# Side-chain changes in a nanobody designed against an antibiotic biosynthesis monooxygenase

The target was an antibiotic biosynthesis monooxygenase from an Actinomycetes bacterium.

Target sequence: MWARVSTYQFPHENVDQTLDQFNEALGSLAEPGLKRAELLVDRQSGKGMTITVWESEDALQASVDAANRIRSGAADASGASILDVQHYELVRDEAY

Starting nanobody, numbered sequentially along the chain: EVQLVESGGGLVQAGGSLRLSCVASGITVSGRAMAWYRQPPGNERDWVATILSFGPVYADSVKGRFTVSRDNAKNTLYLQMNSLEPEDTATYYCWDFRERIWGQGTLVTVSS

Here is the predicted structure of the unmutated complex.
């Protein structure tokens, strides 16, 4: 499996509204091969992260255009800054 | 029971227009993140547009030609498709992320 990890700076004054907008955007992503999605925040700093996990590298790559547009839309609407977007191979995936 | 029912598909010539409807039951479309996807014959499902609480976002291939909107009184999501091209030929689906459901789809065929 493969993952896309995106990091953000959320505006300090409206963190909860920003989280709602990103949660909606992330939930609208229904590209083939998506296995899970996570949204993380450090409320004190306003640093945020999304993690999407895909069944294959091909599924991850096929989703790039949709993910980019949806991410940019959420960032523009909320005033968030996109800091980084990286792809990783998922070498361990364990549920306890 | 939650259902999404698409309609408004059909045969149209290139350059023409269609409006698709997605009527929801069991959920309220107002303020709800929903999407349009399409599946061309023999291909994977493609993202078309998403409507979020703060407005819509579009795939590059449809931007400027397609518009997503809601009619909250009719509990309906619309896709207005203008300047249609043969590559827009597909079965069009609406998607609700919270219930993780698709409609049954409506076929759009664009002839040259």
């Amino acid at each position: 499996m493969w993952a896309r990890v995106s990091t953000y700076q959320f505006p300090h004054e409206n963190v909860d509204q920003t989280l709602d907008q990103f949660n909606e955007a992330l939930g609208s992503l229904a590209e083939p091969g998506l296995k899970r999605a996570e949204l993380l925040v450090d409320r004190q700093s306003g640093k945020g992260m999304t993690i999407t996990v895909w069944e294959s590298e091909d599924a991850l790559q096929a989703s790039v255009d949709a993910a980019n547009r949806i991410r940019s839309g959420a960032a523009d609407a909320s005033g968030a800054s996109i800091l980084d977007v990286q792809h990783y191979e998922l070498v361990r995936d364990e549920a306890y | 029971e939650v259902q999404l029912v698409e309609s408004g598909g059909g045969l149209v010539q290139a350059g023409g227009s269609l409006r698709l409807s997605c009527v929801a039951s069991g959920i309220t479309v107002s303020g709800r993140a929903m999407a349009w996807y399409r599946q061309p014959p023999g291909n994977e499902r493609d993202w078309v547009a998403t409507i979020l609480s703060f407005g819509p976002v579009y795939a590059d291939s449809v931007k400027g030609r397609f518009t997503v909107s809601r009619d909250n009184a009719k509990n309906t999501l619309y896709l207005q498709m203008n300047s249609l091209e043969p590559e827009d030929t597909a079965t069009y689906y609406c998607w609700d992320f919270r219930e993780r459901i698709w409609g049954q789809g409506t076929l759009v065929t664009v002839s040259s």

All structures and binding outcomes described here were predicted by computation, and none was measured in an assay.

## CDR2 and the adjoining CDR1

The first mutant changed the binder's tyrosine 58 to isoleucine, in CDR2, where the ring had only grazed the target's Arg69. The change was predicted to weaken the interaction relative to the starting design. No reliable pose emerged, and so marginal a contact did not explain the loss. The starting design remained the running best.

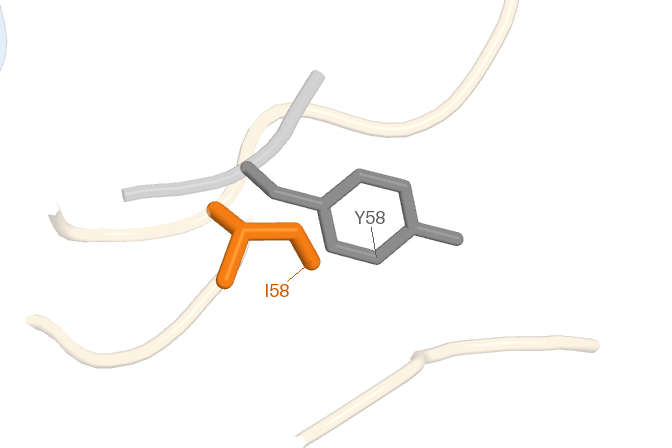
Tyrosine 58 to isoleucine, with the old side chain gray and the new one orange; target residues, blue in the close-ups, are too distant to appear here. In every panel, a dashed line is a polar contact in that particular model; some don't hold up in repeat predictions, and the text doesn't count them.

Another CDR2 mutant changed threonine 50 to lysine. The threonine had lightly touched the target's Ser28 and Ile70. The modelled interface after this change was less stable, and the binder could not be placed with confidence. A long, charged side chain may have been hard to accommodate where a compact one had sat.

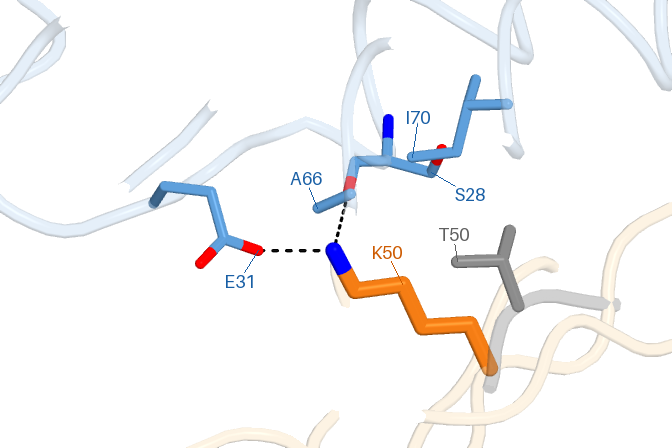
Threonine 50 to lysine, with the target's Ser28, Glu31, Ala66 and Ile70.

Changing valine 57 to leucine lengthened a CDR2 side chain that had brushed the target's Arg69, Ile70 and Gly73. This mutant was predicted to be a weaker binder, and its position on the target was uncertain. Both residues are hydrophobic, so valine's short, branched shape probably suited this helical surface better.

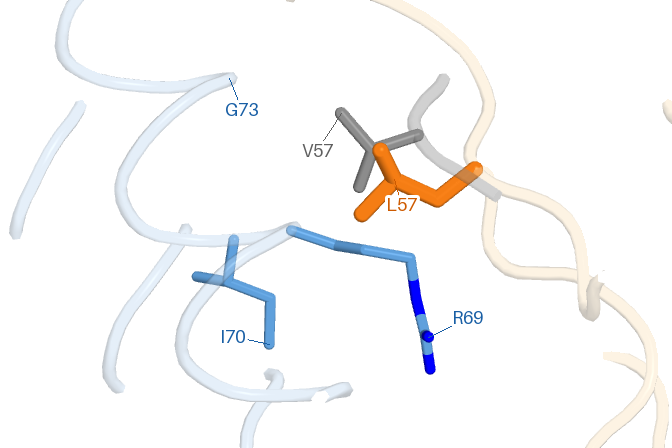
Valine 57 to leucine, with the target's Arg69, Ile70 and Gly73.

A triple mutant changed alanine 35 to tyrosine in CDR1, and leucine 52 to threonine and serine 53 to glycine in CDR2. Ala35 had just reached the target's Ser28. Leu52 had rested against the target's Glu24, to which Ser53 had hydrogen-bonded through both backbone and side chain. The computed verdict on binding was unfavorable, and no dependable complex was obtained. Crowding by the tyrosine or lost contact with Glu24 could have contributed, but the three changes could not be separated.

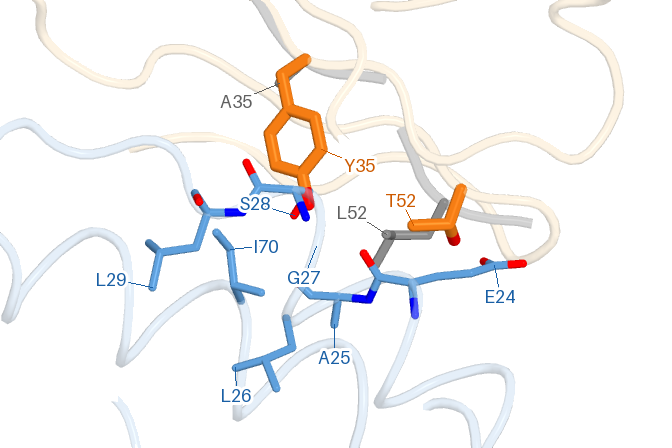
Leucine 52 to threonine and alanine 35 to tyrosine, laid onto the earlier pose, with the target's Glu24 to Leu29 and Ile70.

## CDR3 and the middle of the binding face

In CDR3 of the starting design, phenylalanine 97 was changed to histidine. The phenyl ring had lain against the target's Glu24 and Gly27. This change was predicted to strengthen the interaction, and the mutant became the running best. His97 hydrogen-bonded to the backbone of the target's Gly27 and packed against Gly27 and Ser28. In the binder's framework, Tyr37 gained contact with the target's Glu31, and Trp47 with its Asp65. A smaller, more polar ring may have let the binder settle more closely against the exposed backbone.

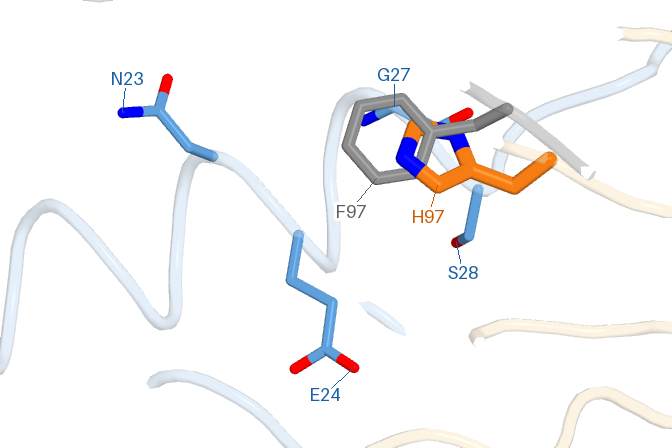
Phenylalanine 97 to histidine, with the target's Asn23, Glu24, Gly27 and Ser28.

With His97 carried forward, threonine 50 was changed to proline, again replacing the light contacts with the target's Ser28 and Ile70. The resulting interface was predicted to be far less stable, and no convincing pose was found. Proline lacks both a hydroxyl and a backbone NH, and it may have distorted the strand leading into CDR2.

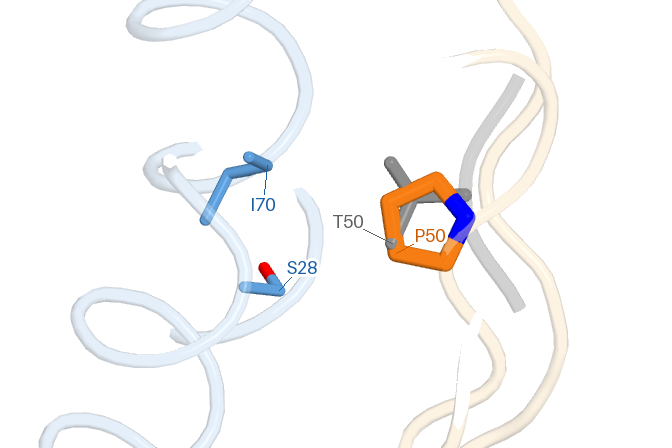
Threonine 50 to proline, with the target's Ser28 and Ile70.

The next mutant combined threonine 50 to glutamine, phenylalanine 54 to methionine and tryptophan 95 to methionine. Thr50 had skimmed the target's Ser28 and Ile70, Phe54 in CDR2 had covered its Gly73, Ala74 and Ala77, and Trp95 in CDR3 had leaned on its Ala30. Modelled with the target, the mutant appeared to be a much weaker binder, with no settled orientation. Three flexible side chains may have defined the binding surface poorly, although none could be blamed individually.

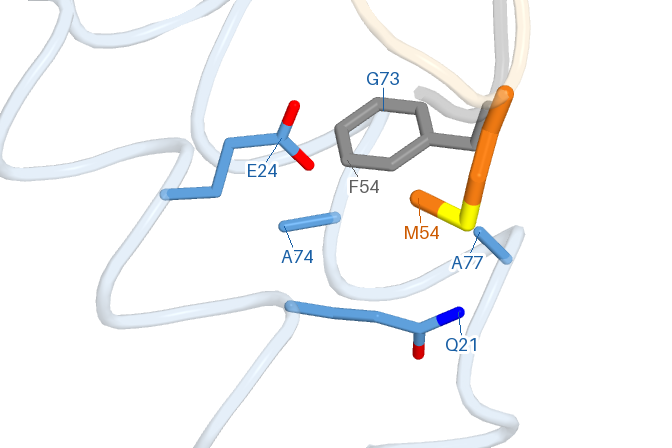
Phenylalanine 54 to methionine, laid onto the earlier pose, with the target's Gln21, Glu24, Gly73, Ala74 and Ala77.

In CDR1, alanine 33 was changed to leucine. The alanine's methyl group had sat against the target's Glu24. The predicted effect on binding was unfavorable, and the model gave no trustworthy placement. The binder probably approached the target's helix too closely here to leave room for leucine.

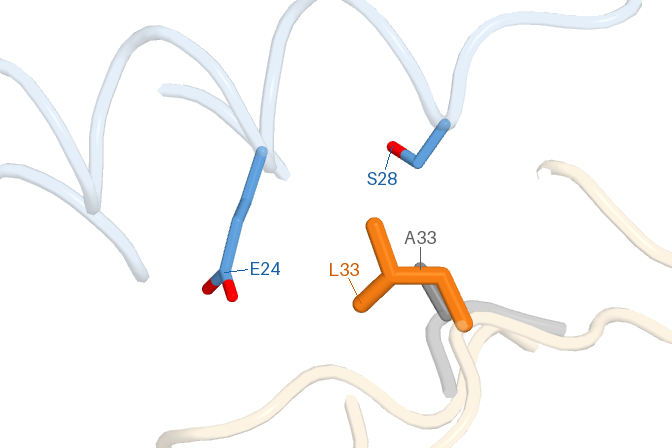
Alanine 33 to leucine, with the target's Glu24 and Ser28.

Changing histidine 97 to tyrosine replaced the CDR3 ring that had hydrogen-bonded to the target's Gly27 backbone and touched Gly27 and Ser28. The change was expected to weaken the interaction, and it left the pose unresolved. Tyrosine can also donate a hydrogen bond, so the likelier difficulty was the return of a large ring like the original phenylalanine.

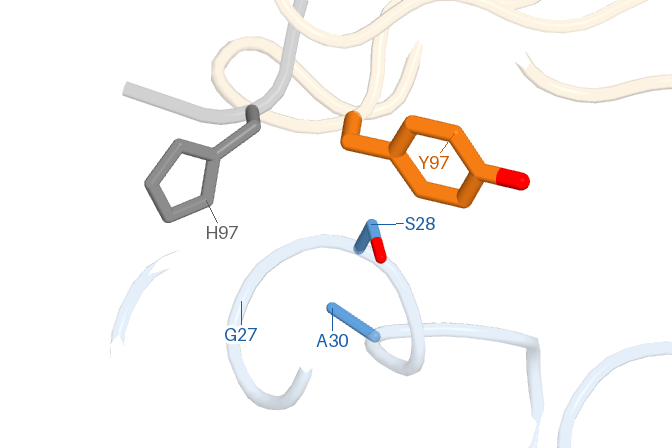
Histidine 97 to tyrosine, with the target's Gly27, Ser28 and Ala30.

## The CDR2 turn and the two target helices

Three changes were then made together on the His97 design: serine 53 to glycine, phenylalanine 54 to asparagine and glutamate 99 to lysine. Ser53 had hydrogen-bonded to the target's Glu24, Phe54 had packed on its Gly73, Ala74 and Ala77, and Glu99 in CDR3 had made no lasting contact. The modelled interface was more stable, and the mutant became the running best.

Gly53 and Lys99 had no persistent partner, and Asn54 touched only the target's Ala77. Elsewhere, the backbone of the binder's Ala33 gained a hydrogen bond to the target's Glu24, Tyr37 gained one to the target's Ser28 backbone, and Glu44 met the target's Pro32. The binder's Tyr37 lost a hydrogen bond to Glu31, Trp47 left Asp65, and Leu52 left Glu24. Asparagine and glycine suit tight turns and may have let the binder reseat, while lysine may have complemented the acidic target. No single change could be credited.

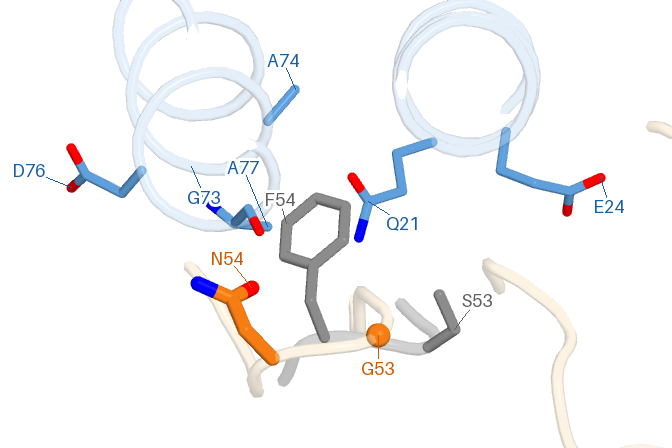
Phenylalanine 54 to asparagine and serine 53 to glycine, with the target's Gln21, Glu24, Gly73, Ala74, Asp76 and Ala77.

On this new background, a mutant combined alanine 33 to serine, leucine 52 to valine and valine 57 to threonine. Ala33 had packed against the target's Glu24 and bonded to it through the backbone. Leu52 had bridged the target's Ala25 and Gly73, and Val57 had rested on its Arg69 and Ile70. The mutant was predicted to be a far weaker binder and could not be positioned reliably. Added hydroxyls and a shorter side chain at 52 may together have eroded the nonpolar packing.

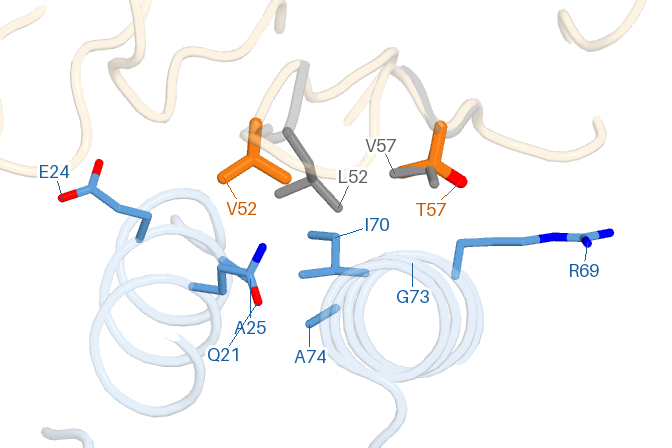
Valine 57 to threonine and leucine 52 to valine, laid onto the earlier pose, with target residues including Ala25, Arg69, Ile70 and Gly73.

In CDR3, tryptophan 95 was changed to tyrosine. The indole had hydrogen-bonded to the target's Gly27 backbone while packing against Ser28 and Ala30. The computed verdict on binding was strongly unfavorable, with no credible pose. Tyrosine offers a smaller ring and a differently placed donor, so it probably could not do both jobs.

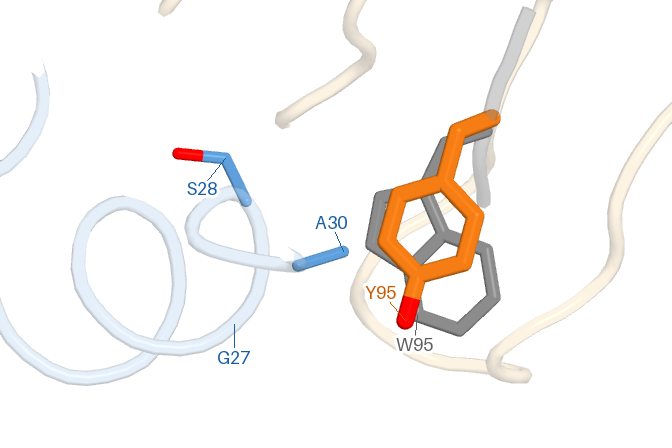
Tryptophan 95 to tyrosine, laid onto the earlier pose, with the target's Gly27, Ser28 and Ala30.

Valine 57 to threonine was then tested alone, at the contact with the target's Arg69 and Ile70. The change was predicted to weaken the interaction greatly, and the complex was poorly defined. Threonine nearly matches valine in shape, which pointed to the cost of placing a hydroxyl against nonpolar atoms. This change might by itself have accounted for the result of the triple mutant that contained it.

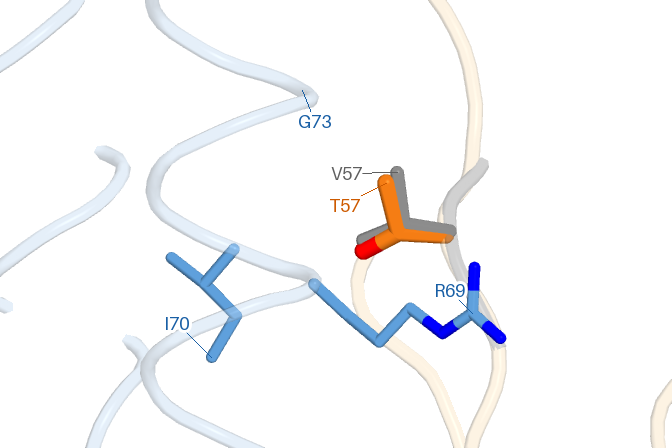
Valine 57 to threonine, laid onto the earlier pose, with the target's Arg69, Ile70 and Gly73.

## The surroundings of the target's Glu24

Changing histidine 97 to glycine removed a CDR3 side chain that, in the running best, had hydrogen-bonded to the target's Glu24 and packed against Glu24 and Gly27. The interface was predicted to be more stable, and the mutant became the running best. Gly97 made only a glancing contact with the target's Gly27, so direct contacts did not explain the gain. Together with the phenylalanine and tyrosine results, this suggested that low bulk or loop flexibility mattered more here than histidine's hydrogen bond.

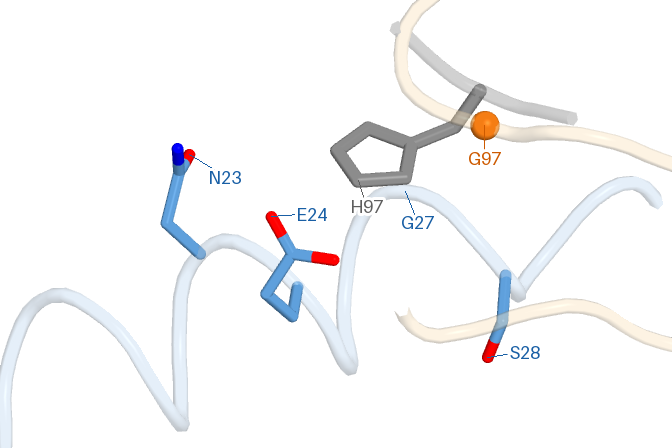
Histidine 97 to glycine, with the target's Asn23, Glu24, Gly27 and Ser28.

With Gly97 retained, the neighboring arginine 98 was changed to glutamate. The arginine had formed a salt bridge with the target's Glu24. In the model, this mutant was a much weaker binder that found no consistent placement. Reversing the charge presumably turned attraction into repulsion.

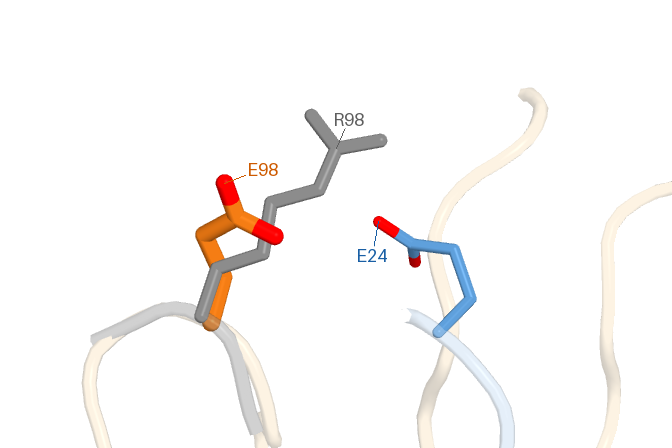
Arginine 98 to glutamate, laid onto the earlier pose, with the target's Glu24.

In CDR2, leucine 52 was changed to tyrosine. The leucine had fitted between the target's Ala25 and Gly73. The predicted verdict was strongly unfavorable for binding, and the pose became indeterminate. A long, rigid ring probably overfilled the shallow space between the helices.

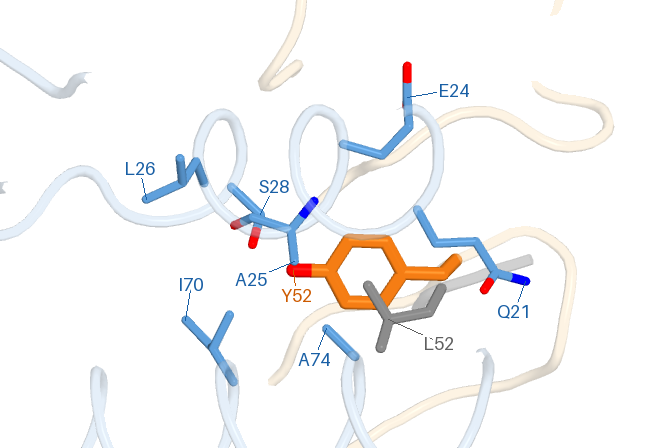
Leucine 52 to tyrosine, laid onto the earlier pose, with target residues including Gln21, Ala25, Ile70 and Ala74.

Changing alanine 33 to arginine altered the CDR1 residue that had pressed against the target's Glu24 and held it by a backbone hydrogen bond. This was expected to weaken the interaction sharply, and no secure pose resulted. Although its charge complements glutamate, arginine was probably too large for the position, as leucine had seemed to be.

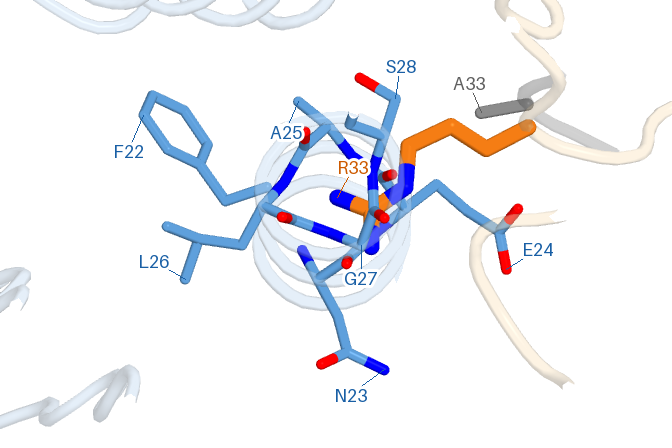
Alanine 33 to arginine, laid onto the earlier pose, with the target's Phe22 to Ser28.

Another mutant changed arginine 98 to tryptophan, at the CDR3 salt bridge to the target's Glu24. The modelled interface was far less stable, and the binder's orientation was uncertain. Since a neutral ring fared poorly just as glutamate had, the positive charge itself appeared to matter.

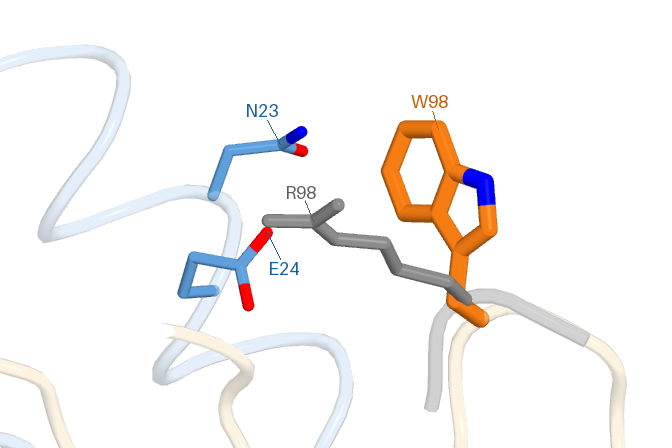
Arginine 98 to tryptophan, laid onto the earlier pose, with the target's Asn23 and Glu24.

Changing leucine 52 to asparagine placed an amide where the binder had contacted the target's Ala25 and Gly73. This mutant was predicted to bind far more weakly and gave no reliable complex. Asparagine is close to leucine in size, so its polarity was the likely mismatch with this nonpolar patch.

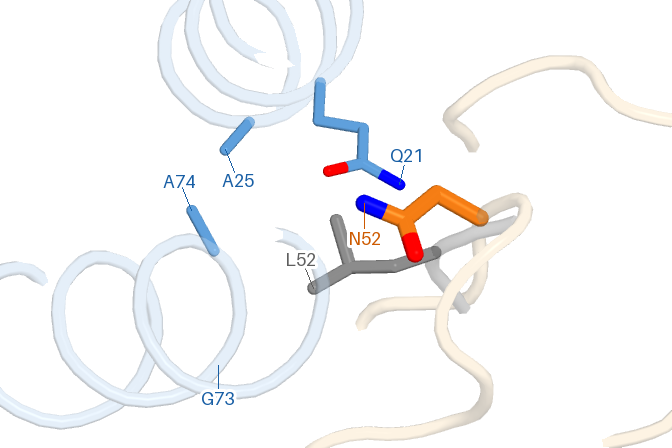
Leucine 52 to asparagine, laid onto the earlier pose, with the target's Gln21, Ala25, Gly73 and Ala74.

## The interface as a whole

The best design overall carried serine 53 to glycine, phenylalanine 54 to asparagine, phenylalanine 97 to glycine and glutamate 99 to lysine. It was predicted to bind far better than the starting design, and its interface was modelled with confidence.

Final sequence: EVQLVESGGGLVQAGGSLRLSCVASGITVSGRAMAWYRQPPGNERDWVATILGNGPVYADSVKGRFTVSRDNAKNTLYLQMNSLEPEDTATYYCWDGRKRIWGQGTLVTVSS

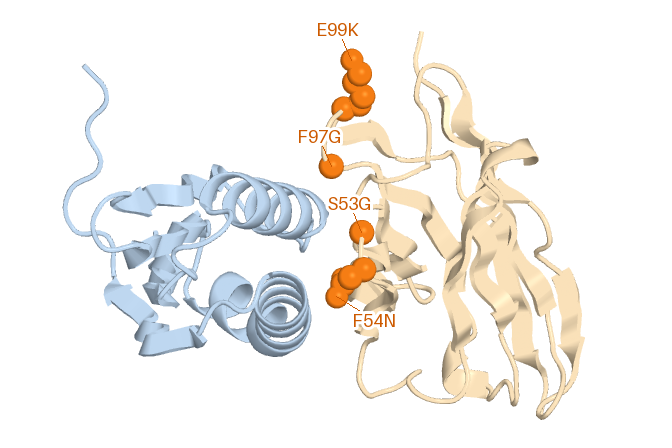
The whole final complex, with the target pale blue, the binder pale orange and the side chains that differ from the start as orange spheres.

Around the target's Glu24, the predictions favored a binder with a positive charge at 98, a small alanine at 33 whose backbone could reach the glutamate, and minimal bulk at 97. Along the target's Gly27 to Ala30, they favored tryptophan at 95 for combined packing and backbone hydrogen bonding, and the compact Thr50, which hydrogen-bonded to the target's Ser28 in the best design. On the helices, they favored closely fitted aliphatic side chains: leucine at 52 against the target's Ala25 and Gly73, and valine at 57 against its Arg69 and Ile70. Gly53, Asn54 and Lys99 were supported only as a set.

The binder's framework also carried much of the modelled interface, although it was never varied. Tyr37 hydrogen-bonded to the backbone of the target's Ser28 and Ala30, Trp102 packed on Ala30, Trp47 covered Ala66, Arg69 and Ile70, and Asp60 formed a salt bridge with Arg69. Two like-charge pairs remained untested: the binder's Asp46 near the target's Glu31, and the binder's Lys63 near the target's Arg69.

The predictions argued against large side chains at binder positions 33 and 97, polar or larger replacements at 52 and 57, lysine or proline at 50, and the loss of Tyr58, Trp95 or the positive charge at 98.